Nanobody design against a bacterial hexapeptide repeat-containing transferase

The target transferase, possibly a single domain of it: MIKEFLDKKPMIHEGTFIAENSTIVGDVEIGKDSSIWFGAVIRGDENSIKIGEGSNVQDNSIIHVDEHKVTIGNFVTVGHGAILHGCDIEDEVLIGMGATVLSGAKIGKNTIIGAGALVKENANIPEGVLCVGIPAKVVRILNQEERNGLKEHSIEYIKLSKKYK

The starting nanobody binder, numbered sequentially along its chain: QVQLQESGGGLVQAGGSLRLSCAASGTILSAASNGWYRQAPGKEREFVAAIFRNGQTAYADSVKGRFTISRDNAKNTVYLQMNSLKPEDTAVYYCAVTLRDENDGITNEYWGQGTQVTVSS

Backbone model:
């Protein structure tokens, strides 16, 4: 379902995959080759949400705003059941399934947030790291294989999404 | 071509201090993520400390409060100050740098040859 709210309508690039039971409301922009999967909810009613190119928002994930907008860069993977609220996610980030990222948080590019992790309000996660736990903390630098695999993973989701069209 | 040269290792008594240096050529360390790793005989290489482009640092729990990573951008060198050394800190210490090649967008990591640290009881 794609819905306007207070004269703000979602701007979705032609050819993006939007699952039929997903919900997209209000001030939302979704870039080329991105995909929104089954049961995902993206609600830009109090502020804006921008999703870059080649990014995927997987099944049952929730993206909402407050006085902080949400920005999600290019080739980002938002894992199943993740919750993003008022945060800034840079390019080539993997948000693990079931992770929560709270308002004002900024996640540097080429970073992995572990499954089930809680990224606290206003956290500033540096680029190129593995961050895990509740609360999430940096546990190491990602190796070369992990870093290069982040974009490759999102590209595989692009290919998969095209099969659903 | 990126090259990393570690120095400052050696033999030290427990409770002592050492300062490791990693001088870089062929890259600018302030534009990369810089880390120290160590490997004891018969063990896997483990993370010790990192300093990131924005100046933030991270430490393994086993070294927190004892080790300090820093970077001198003018000398293009990363340091590891190691205080209150213990015999279990005995290892070969490696400097590592990870950076993204702007031409192909691929992340590469580069390693030094290692420097031996031996802490005697």
């Amino acid at each position: 379902m794609i819905k306007e709210f207070l004269d703000k309508k979602p701007m979705i690039h032609e050819g993006t995959f939007i699952a039929e039971n997903s919900t997209i409301v209000g001030d939302v922009e979704i870039g080329k080759d991105s995909s929104i999967w089954f049961g995902a909810v993206i609600r830009g009613d109090e502020n804006s949400i921008k999703i870059g190119e080649g990014s995927n928002v997987q099944d049952n994930s929730i993206i909402h705003v407050d006085e902080h907008k949400v920005t999600i860069g290019n080739f980002v993977t938002v894992g199943h059941g993740a919750i993003l609220h008022g945060c800034d996610i840079e390019d080539e980030v993997l948000i693990g399934m079931g992770a929560t990222v709270l308002s004002g948080a900024k996640i540097g590019k080429n970073t992995i947030i572990g499954a089930g992790a809680l990224v606290k309000e206003n956290a500033n996660i540096p680029e190129g790291v593995l961050c895990v736990g509740i609360p999430a903390k940096v546990v190491r630098i990602l190796n070369q294989e992990e870093r290069n695999g982040l974009k490759e993973h999102s590209i595989e989701y692009i290919k998969l999404s095209k099969k659903y069209k | 071509q990126v090259q990393l040269q570690e120095s400052g290792g050696g033999l030290v008594q427990a409770g002592g201090s050492l300062r490791l240096s990693c001088a870089a050529s062929g890259t600018i360390l302030s534009a990369a993520s810089n880390g120290w790793y160590r490997q004891a005989p018969g063990k896997e290489r483990e993370f010790v400390a990192a300093i990131f482009r924005n100046g933030q640092t991270a430490y393994a729990d086993s070294v927190k409060g004892r080790f300090t990573i820093s970077r001198d951008n003018a000398k293009n060198t990363v340091y590891l100050q190691m205080n209150s050394l213990k015999p279990e800190d005995t290892a070969v210490y490696y400097c590592a740098v990870t950076l993204r090649d702007e031409n192909d967008g691929i992340t590469n990591e580069y390693w030094g040859q290692g420097t031996q640290v031996t802490v005697s009881s």

Every structure and change in binding described here is computed, not measured.

1. Q: Should I worry that F52H might wreck binding? Binder F52 lies in CDR2, with no dependable contacts because the starting design cannot be placed reliably on the target. A: Yes, binding is predicted to worsen. The histidine mutant has no reliable placement either, so contacts cannot explain the loss. The starting sequence remains the working design.

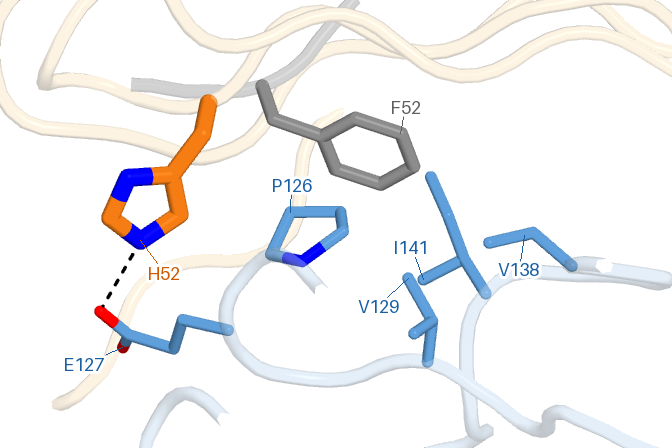
F52H near target P126, E127, V129, V138 and I141, with the old side chain gray, the new one orange and target residues blue. These views use one predicted model apiece and draw its polar contacts as dashes; only those that persist from model to model count as bonds in the text.

2. Q: Does T107N, at a CDR3 position with no established contacts, weaken or strengthen binding? A: Neither; predicted binding holds about steady. One small polar side chain replaces another, the binder's position remains uncertain, and the replacement is not kept.

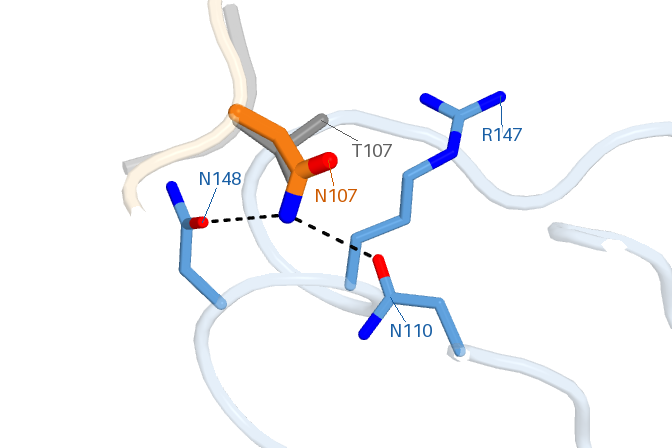
T107N beside target N110, R147 and N148.

3. Q: The claim is that G35V in CDR1 with T98K in CDR3 makes a better binder. Neither original residue has a known partner. Do you agree? A: Disagree; it is predicted to bind worse. The pair adds bulk and positive charge, but without a trustworthy model of the complex neither can be blamed. Both are dropped.

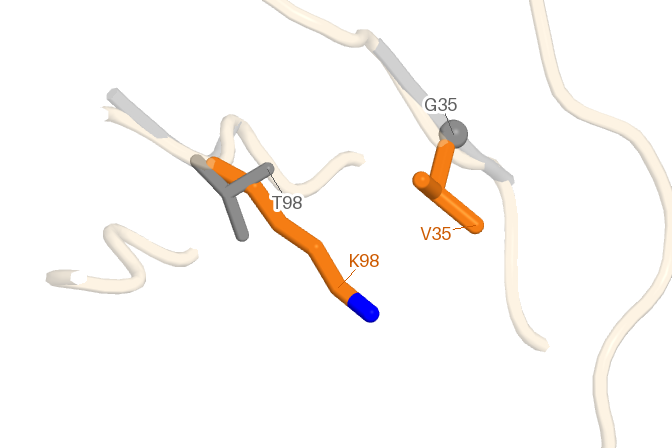
T98K and G35V, with the old binder laid onto the new pose and no target residue close enough to draw.

4. Q: Should S33G in CDR1 with A58F in CDR2, again at positions without established contacts, be considered a gain-of-binding mutant? A: Yes, it is predicted to gain binding, and the binder now settles into a credible position. G33 only grazes target E127, while F58 lies against the target strand V138, V139, R140 and I141. A broad aromatic ring can cover nonpolar surface beyond alanine's reach, which plausibly helps, though the replacements are not tested separately. Both enter the working design.

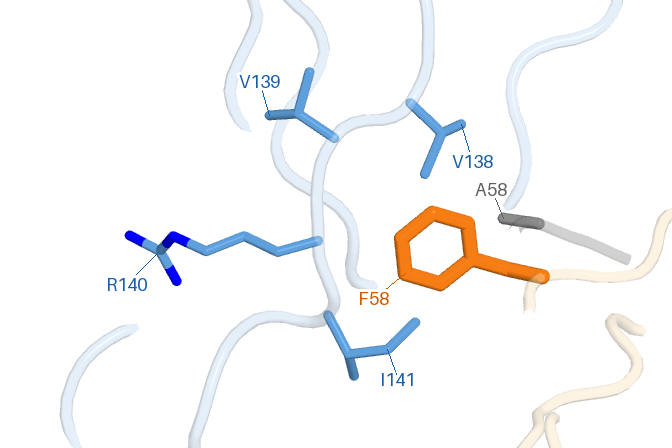
A58F against target V138, V139, R140 and I141.

5. Q: How would you summarise the effect of Q56S with T98E? Binder Q56, in CDR2, hydrogen bonds to the backbone of target N124, and T98 rests against target R147. A: Greatly reduced binding is predicted, with no reliable placement. Glutamate might seem a natural partner for arginine, but the pair does not benefit. Serine may be too short to reach N124, or the new charge may be poorly accommodated. Neither is kept.

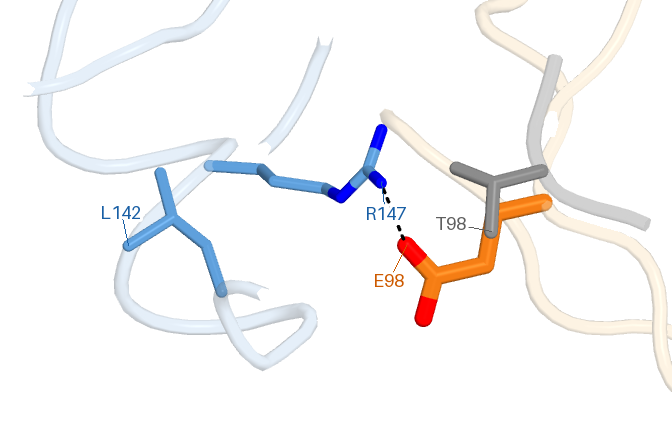
T98E near target L142 and R147.

6. Q: Should I be concerned about N54G with Q56D? In CDR2, N54 brushes target N124 and P126, while Q56 bonds to the N124 backbone. A: Yes, predicted binding falls sharply and the placement becomes uncertain. Aspartate is shorter than glutamine and lacks its hydrogen bond donor, while glycine may loosen the loop. Either could matter, and both are discarded.

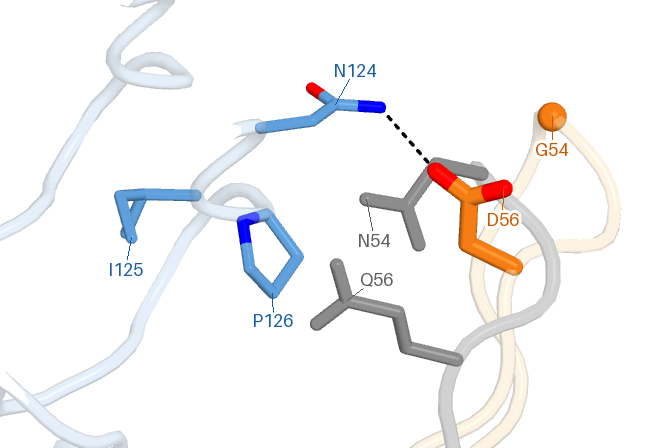
Q56D and N54G beside target N124, I125 and P126.

7. Q: Do T98Q and I106S, both in CDR3, weaken or strengthen binding? T98 leans on target R147, and I106 just reaches target N148. A: Neither; the prediction is about level. Q98 hydrogen bonds to target R147 and the L142 backbone, and S106 still skims N148. However, binder R53, F58 and R100 lose packing against target E127, I141 and E92, respectively. The gains and losses may cancel, and the working design stays as it is.

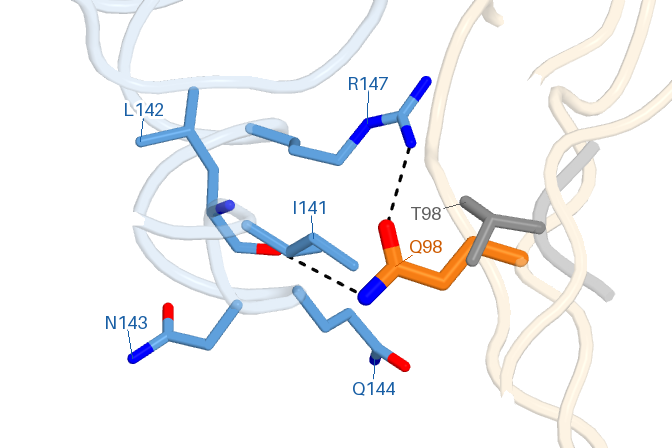
T98Q among target I141, L142, N143, Q144 and R147.

8. Q: Would you agree that F58K with T98E outperforms the working design? F58 covers the target strand from V138 to I141, and T98 contacts target R147. A: Disagree; it is predicted to bind far worse, with no dependable placement. Lysine gives up the flat ring and brings positive charge toward target R140. Yet T98E also appears in mutant 5, so the loss cannot be assigned to position 58 alone. Neither is retained.

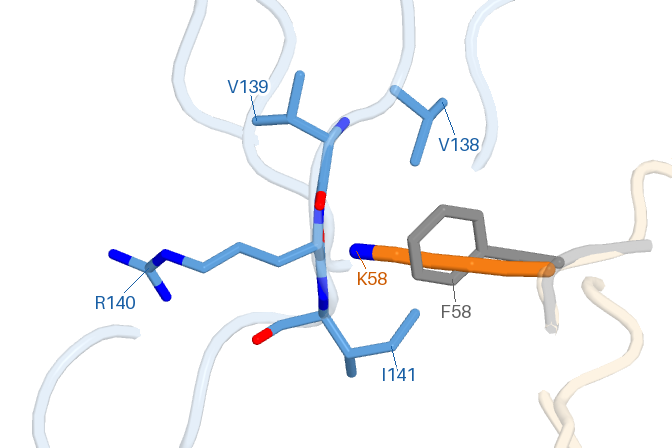
F58K near target V138, V139, R140 and I141, with the mutant laid onto the earlier design's pose.

9. Q: Does F52Y with Q56T count as a gain-of-binding mutant? F52 now nestles against target P126, V129 and I141, and Q56 bonds to the target N124 backbone. A: No, it is predicted to lose a great deal of binding, along with its defined position. Tyrosine's hydroxyl may be unwelcome in this nonpolar patch, and threonine may fall short of N124. Both are set aside.

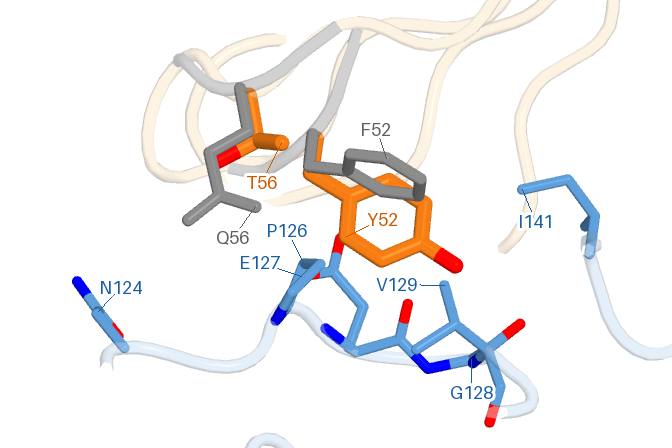
F52Y and Q56T near target N124, P126, E127, G128, V129 and I141, with the mutant laid onto the earlier design's pose.

10. Q: What is the binding consequence of G33P with F52L? G33 lightly touches target E127, and F52 sits on target P126, V129 and I141. A: Much weaker binding is predicted, with no convincing placement. Proline restricts the CDR1 backbone, while leucine stays hydrophobic but lacks the ring. Together with the histidine and tyrosine mutants, this suggests a preference for phenylalanine, although only histidine is tried alone. The working design is unchanged.

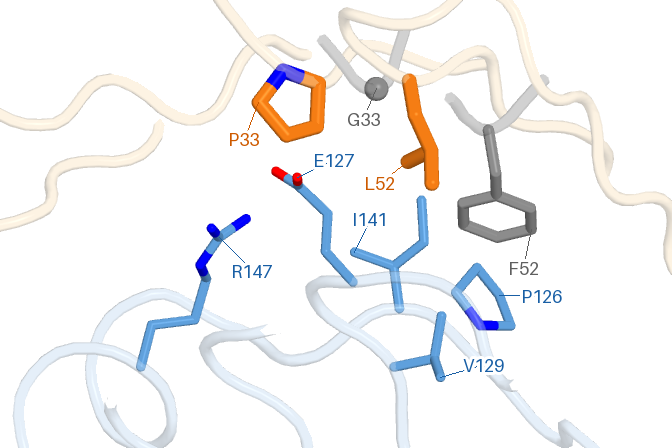
F52L and G33P near target P126, E127, V129, I141 and R147.

11. Q: Might R53K with N54D wreck binding? In CDR2, R53 lies against target E127 but near the similarly charged target K109, and N54 grazes target N124 and P126. A: Yes, the prediction is far worse and the binder has no secure position. Lysine keeps the charge but loses arginine's broad, flat tip, and aspartate adds negative charge to a loop facing E127. Either may be responsible, and neither is kept.

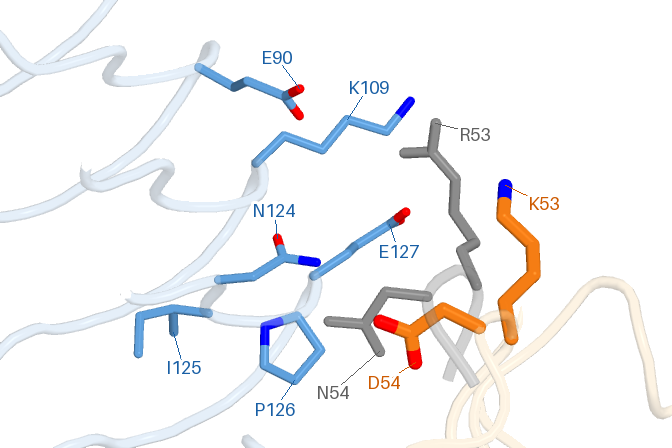
R53K and N54D near target E90, K109, N124, I125, P126 and E127.

12. Q: Does E109D weaken or strengthen binding? Binder E109, in CDR3, rests against Q144 on a target helix. A: It strengthens predicted binding greatly. D109 forms a salt bridge with target R147 and hydrogen bonds through its backbone to Q144. Binder N108 gains a hydrogen bond to Q144, and T107 trades packing on R147 for a hydrogen bond, although R100 loses its packing on target E92. The charge is unchanged, so the likely explanation is geometry: the shorter side chain lets CDR3 fit the helix. E109D joins the working design.

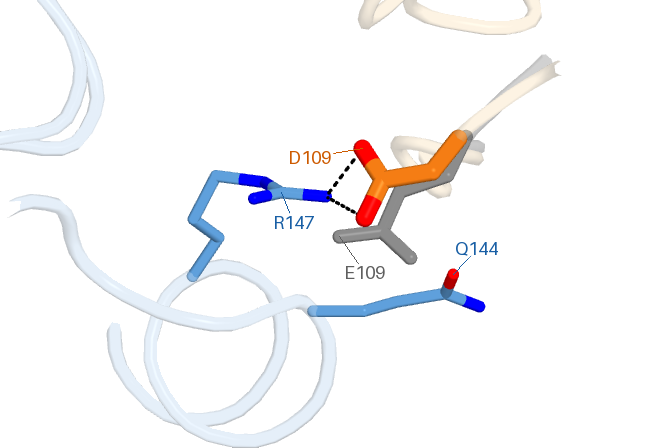
E109D with target Q144 and R147.

13. Q: Someone claims that R53W improves on the working design. R53 now forms salt bridges with target E90 and E127, also meets E127 through packing and a backbone hydrogen bond, and remains near target K109. Is the claim sound? A: No; binding is predicted to be far worse, and reliable placement is lost. Tryptophan removes any repulsion from K109, but it is bulky and cannot form salt bridges. Arginine's charge and shape probably both suit this acidic spot, so it stays.

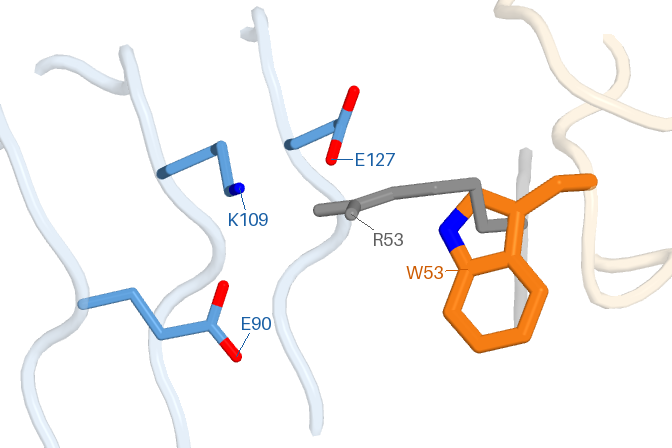
R53W near target E90, K109 and E127.

14. Q: Is Q56D with R100V a gain-of-binding mutant? Q56 bonds to the target N124 backbone, while R100, in CDR3, forms a salt bridge with target E92 close to the positive target residues K109 and K151. A: No, a large loss is predicted, with no trustworthy placement. Q56D also features in mutant 6, making it a suspect, but this pair cannot separate its effect from losing the salt bridge. The mutant is discarded.

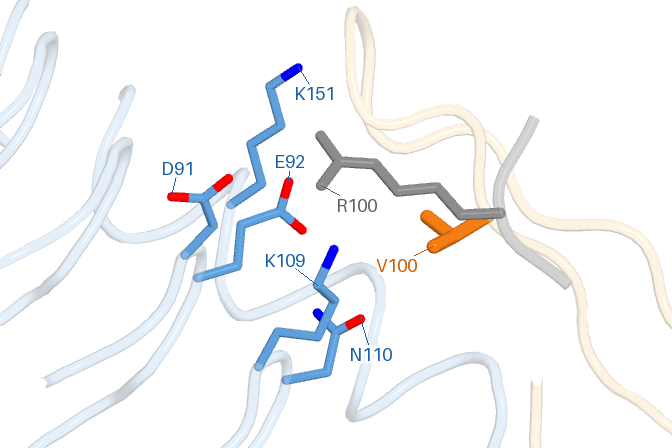
R100V near target D91, E92, K109, N110 and K151, with the mutant laid onto the earlier design's pose.

15. Q: How would you sum up G33S with R100V? G33 makes only glancing contact with target E127, and R100 pairs with target E92 near K109 and K151. A: Enhanced binding is predicted. The restored S33 sits against E127 and hydrogen bonds to it, V100 contacts target K109, and binder D104 gains a backbone hydrogen bond to K151. Relief from repulsion by the lysines may offset the lost salt bridge, though serine could supply the gain. Valine is tolerated here, which further implicates Q56D in mutant 14. Both replacements are carried forward.

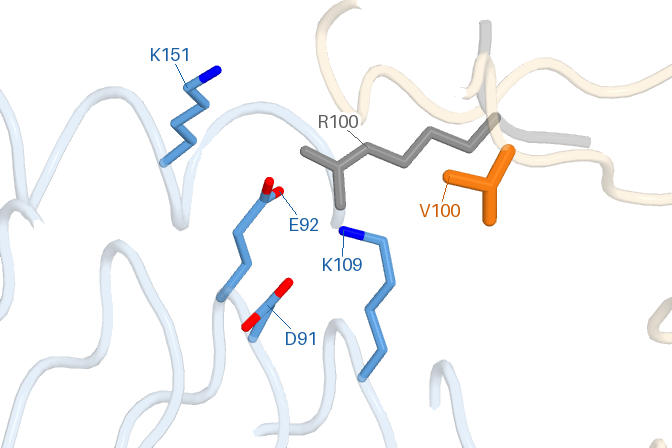
R100V near target D91, E92, K109 and K151.

16. Q: Should A50L with V100W worry me? A50, in CDR2, is only just in contact with target I141, and V100 rests on target K109. A: Yes, predicted binding drops steeply and the placement becomes unreliable. Both replacements add bulk, so crowding at either site is plausible. Neither is adopted.

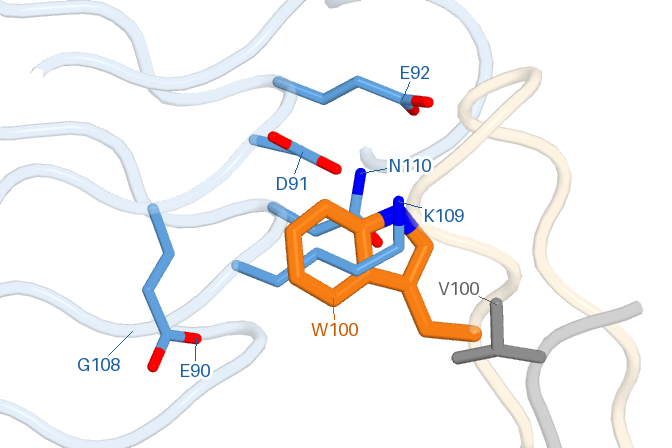
V100W near target E90, D91, E92, G108, K109 and N110, with the mutant laid onto the earlier design's pose.

17. Q: Is binding weakened or strengthened by F58L with N108D? F58 spans target V138 to I141, and N108, in CDR3, hydrogen bonds to target Q144. A: It is predicted to weaken greatly. L58 still meets V138 and R140 but loses V139 and I141. D108 keeps the bond to Q144, and binder T107 adds a backbone bond to it. Reduced coverage of the strand is the likelier cause, although the added charge cannot be excluded. Both are dropped.

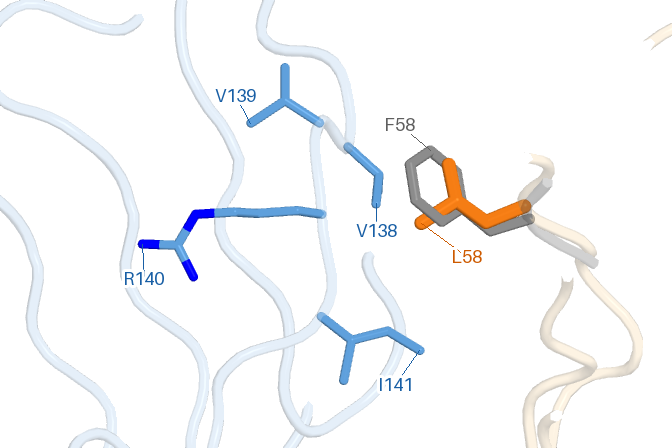
F58L against target V138, V139, R140 and I141.

18. Q: Do you accept the claim that Q56N with V100Q is a better binder? Q56 bonds to the target N124 backbone, and V100 contacts target K109. A: No; it is predicted to bind far worse and has no dependable placement. Asparagine keeps the amide but shortens its reach, while glutamine makes position 100 longer and polar. Either could account for the loss, and neither is kept.

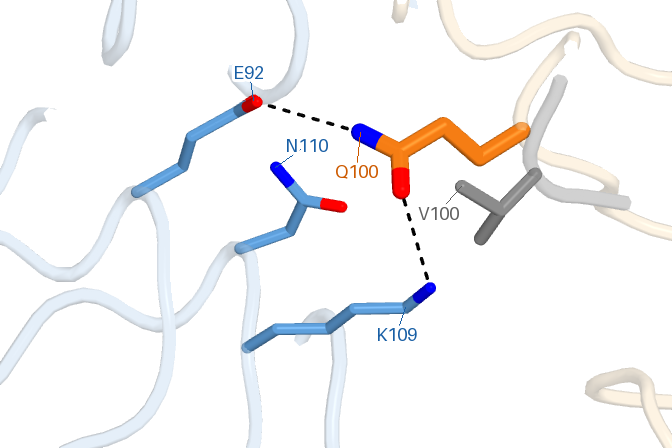
V100Q near target E92, K109 and N110.

The best design overall is mutant 15, which carries A58F, R100V and E109D, with position 33 back at serine. It is predicted to bind far better than the start, and its interface is modelled with confidence.

Its sequence: QVQLQESGGGLVQAGGSLRLSCAASGTILSAASNGWYRQAPGKEREFVAAIFRNGQTFYADSVKGRFTISRDNAKNTVYLQMNSLKPEDTAVYYCAVTLVDENDGITNDYWGQGTQVTVSS

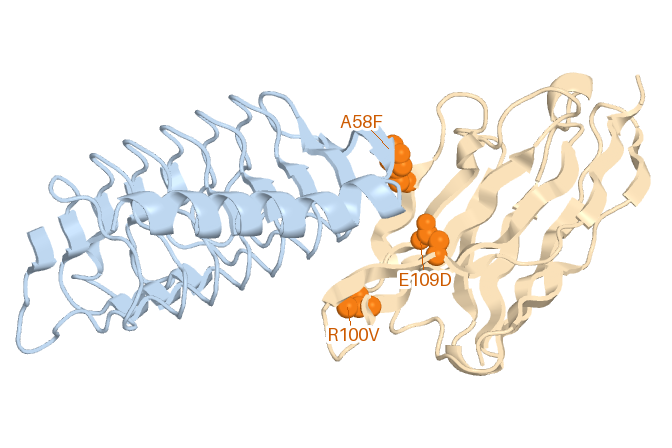
The final complex, with the target pale blue, the binder pale orange and side chains that differ from the start as orange spheres.

The predictions favor aromatic cover for the target's nonpolar surface. Binder F58 spans target V138 to I141, F52 lies on P126, E127, V129 and I141, and framework F47 also meets I141. Phenylalanine is preferred at 52 and 58 over every alternative tried, though most of those come paired with another replacement.

Around that patch, the predictions favor polar side chains of the right length. Binder S33 and R53 hold target E127, and Q56 reaches the target N124 backbone. Along the target helix, the short, acidic binder D109 pairs with R147, supported by N108 at Q144, T107 at R147 and N148, and the D104 backbone at K151. A compact, uncharged valine suits binder position 100 beside target K109.

The predictions argue against replacing binder R53 or lengthening D109 back to glutamate. More tentatively, because the evidence comes from paired replacements, they also argue against shortening Q56, placing a charge at 98, putting proline at 33, or adding bulk at 50 and 100.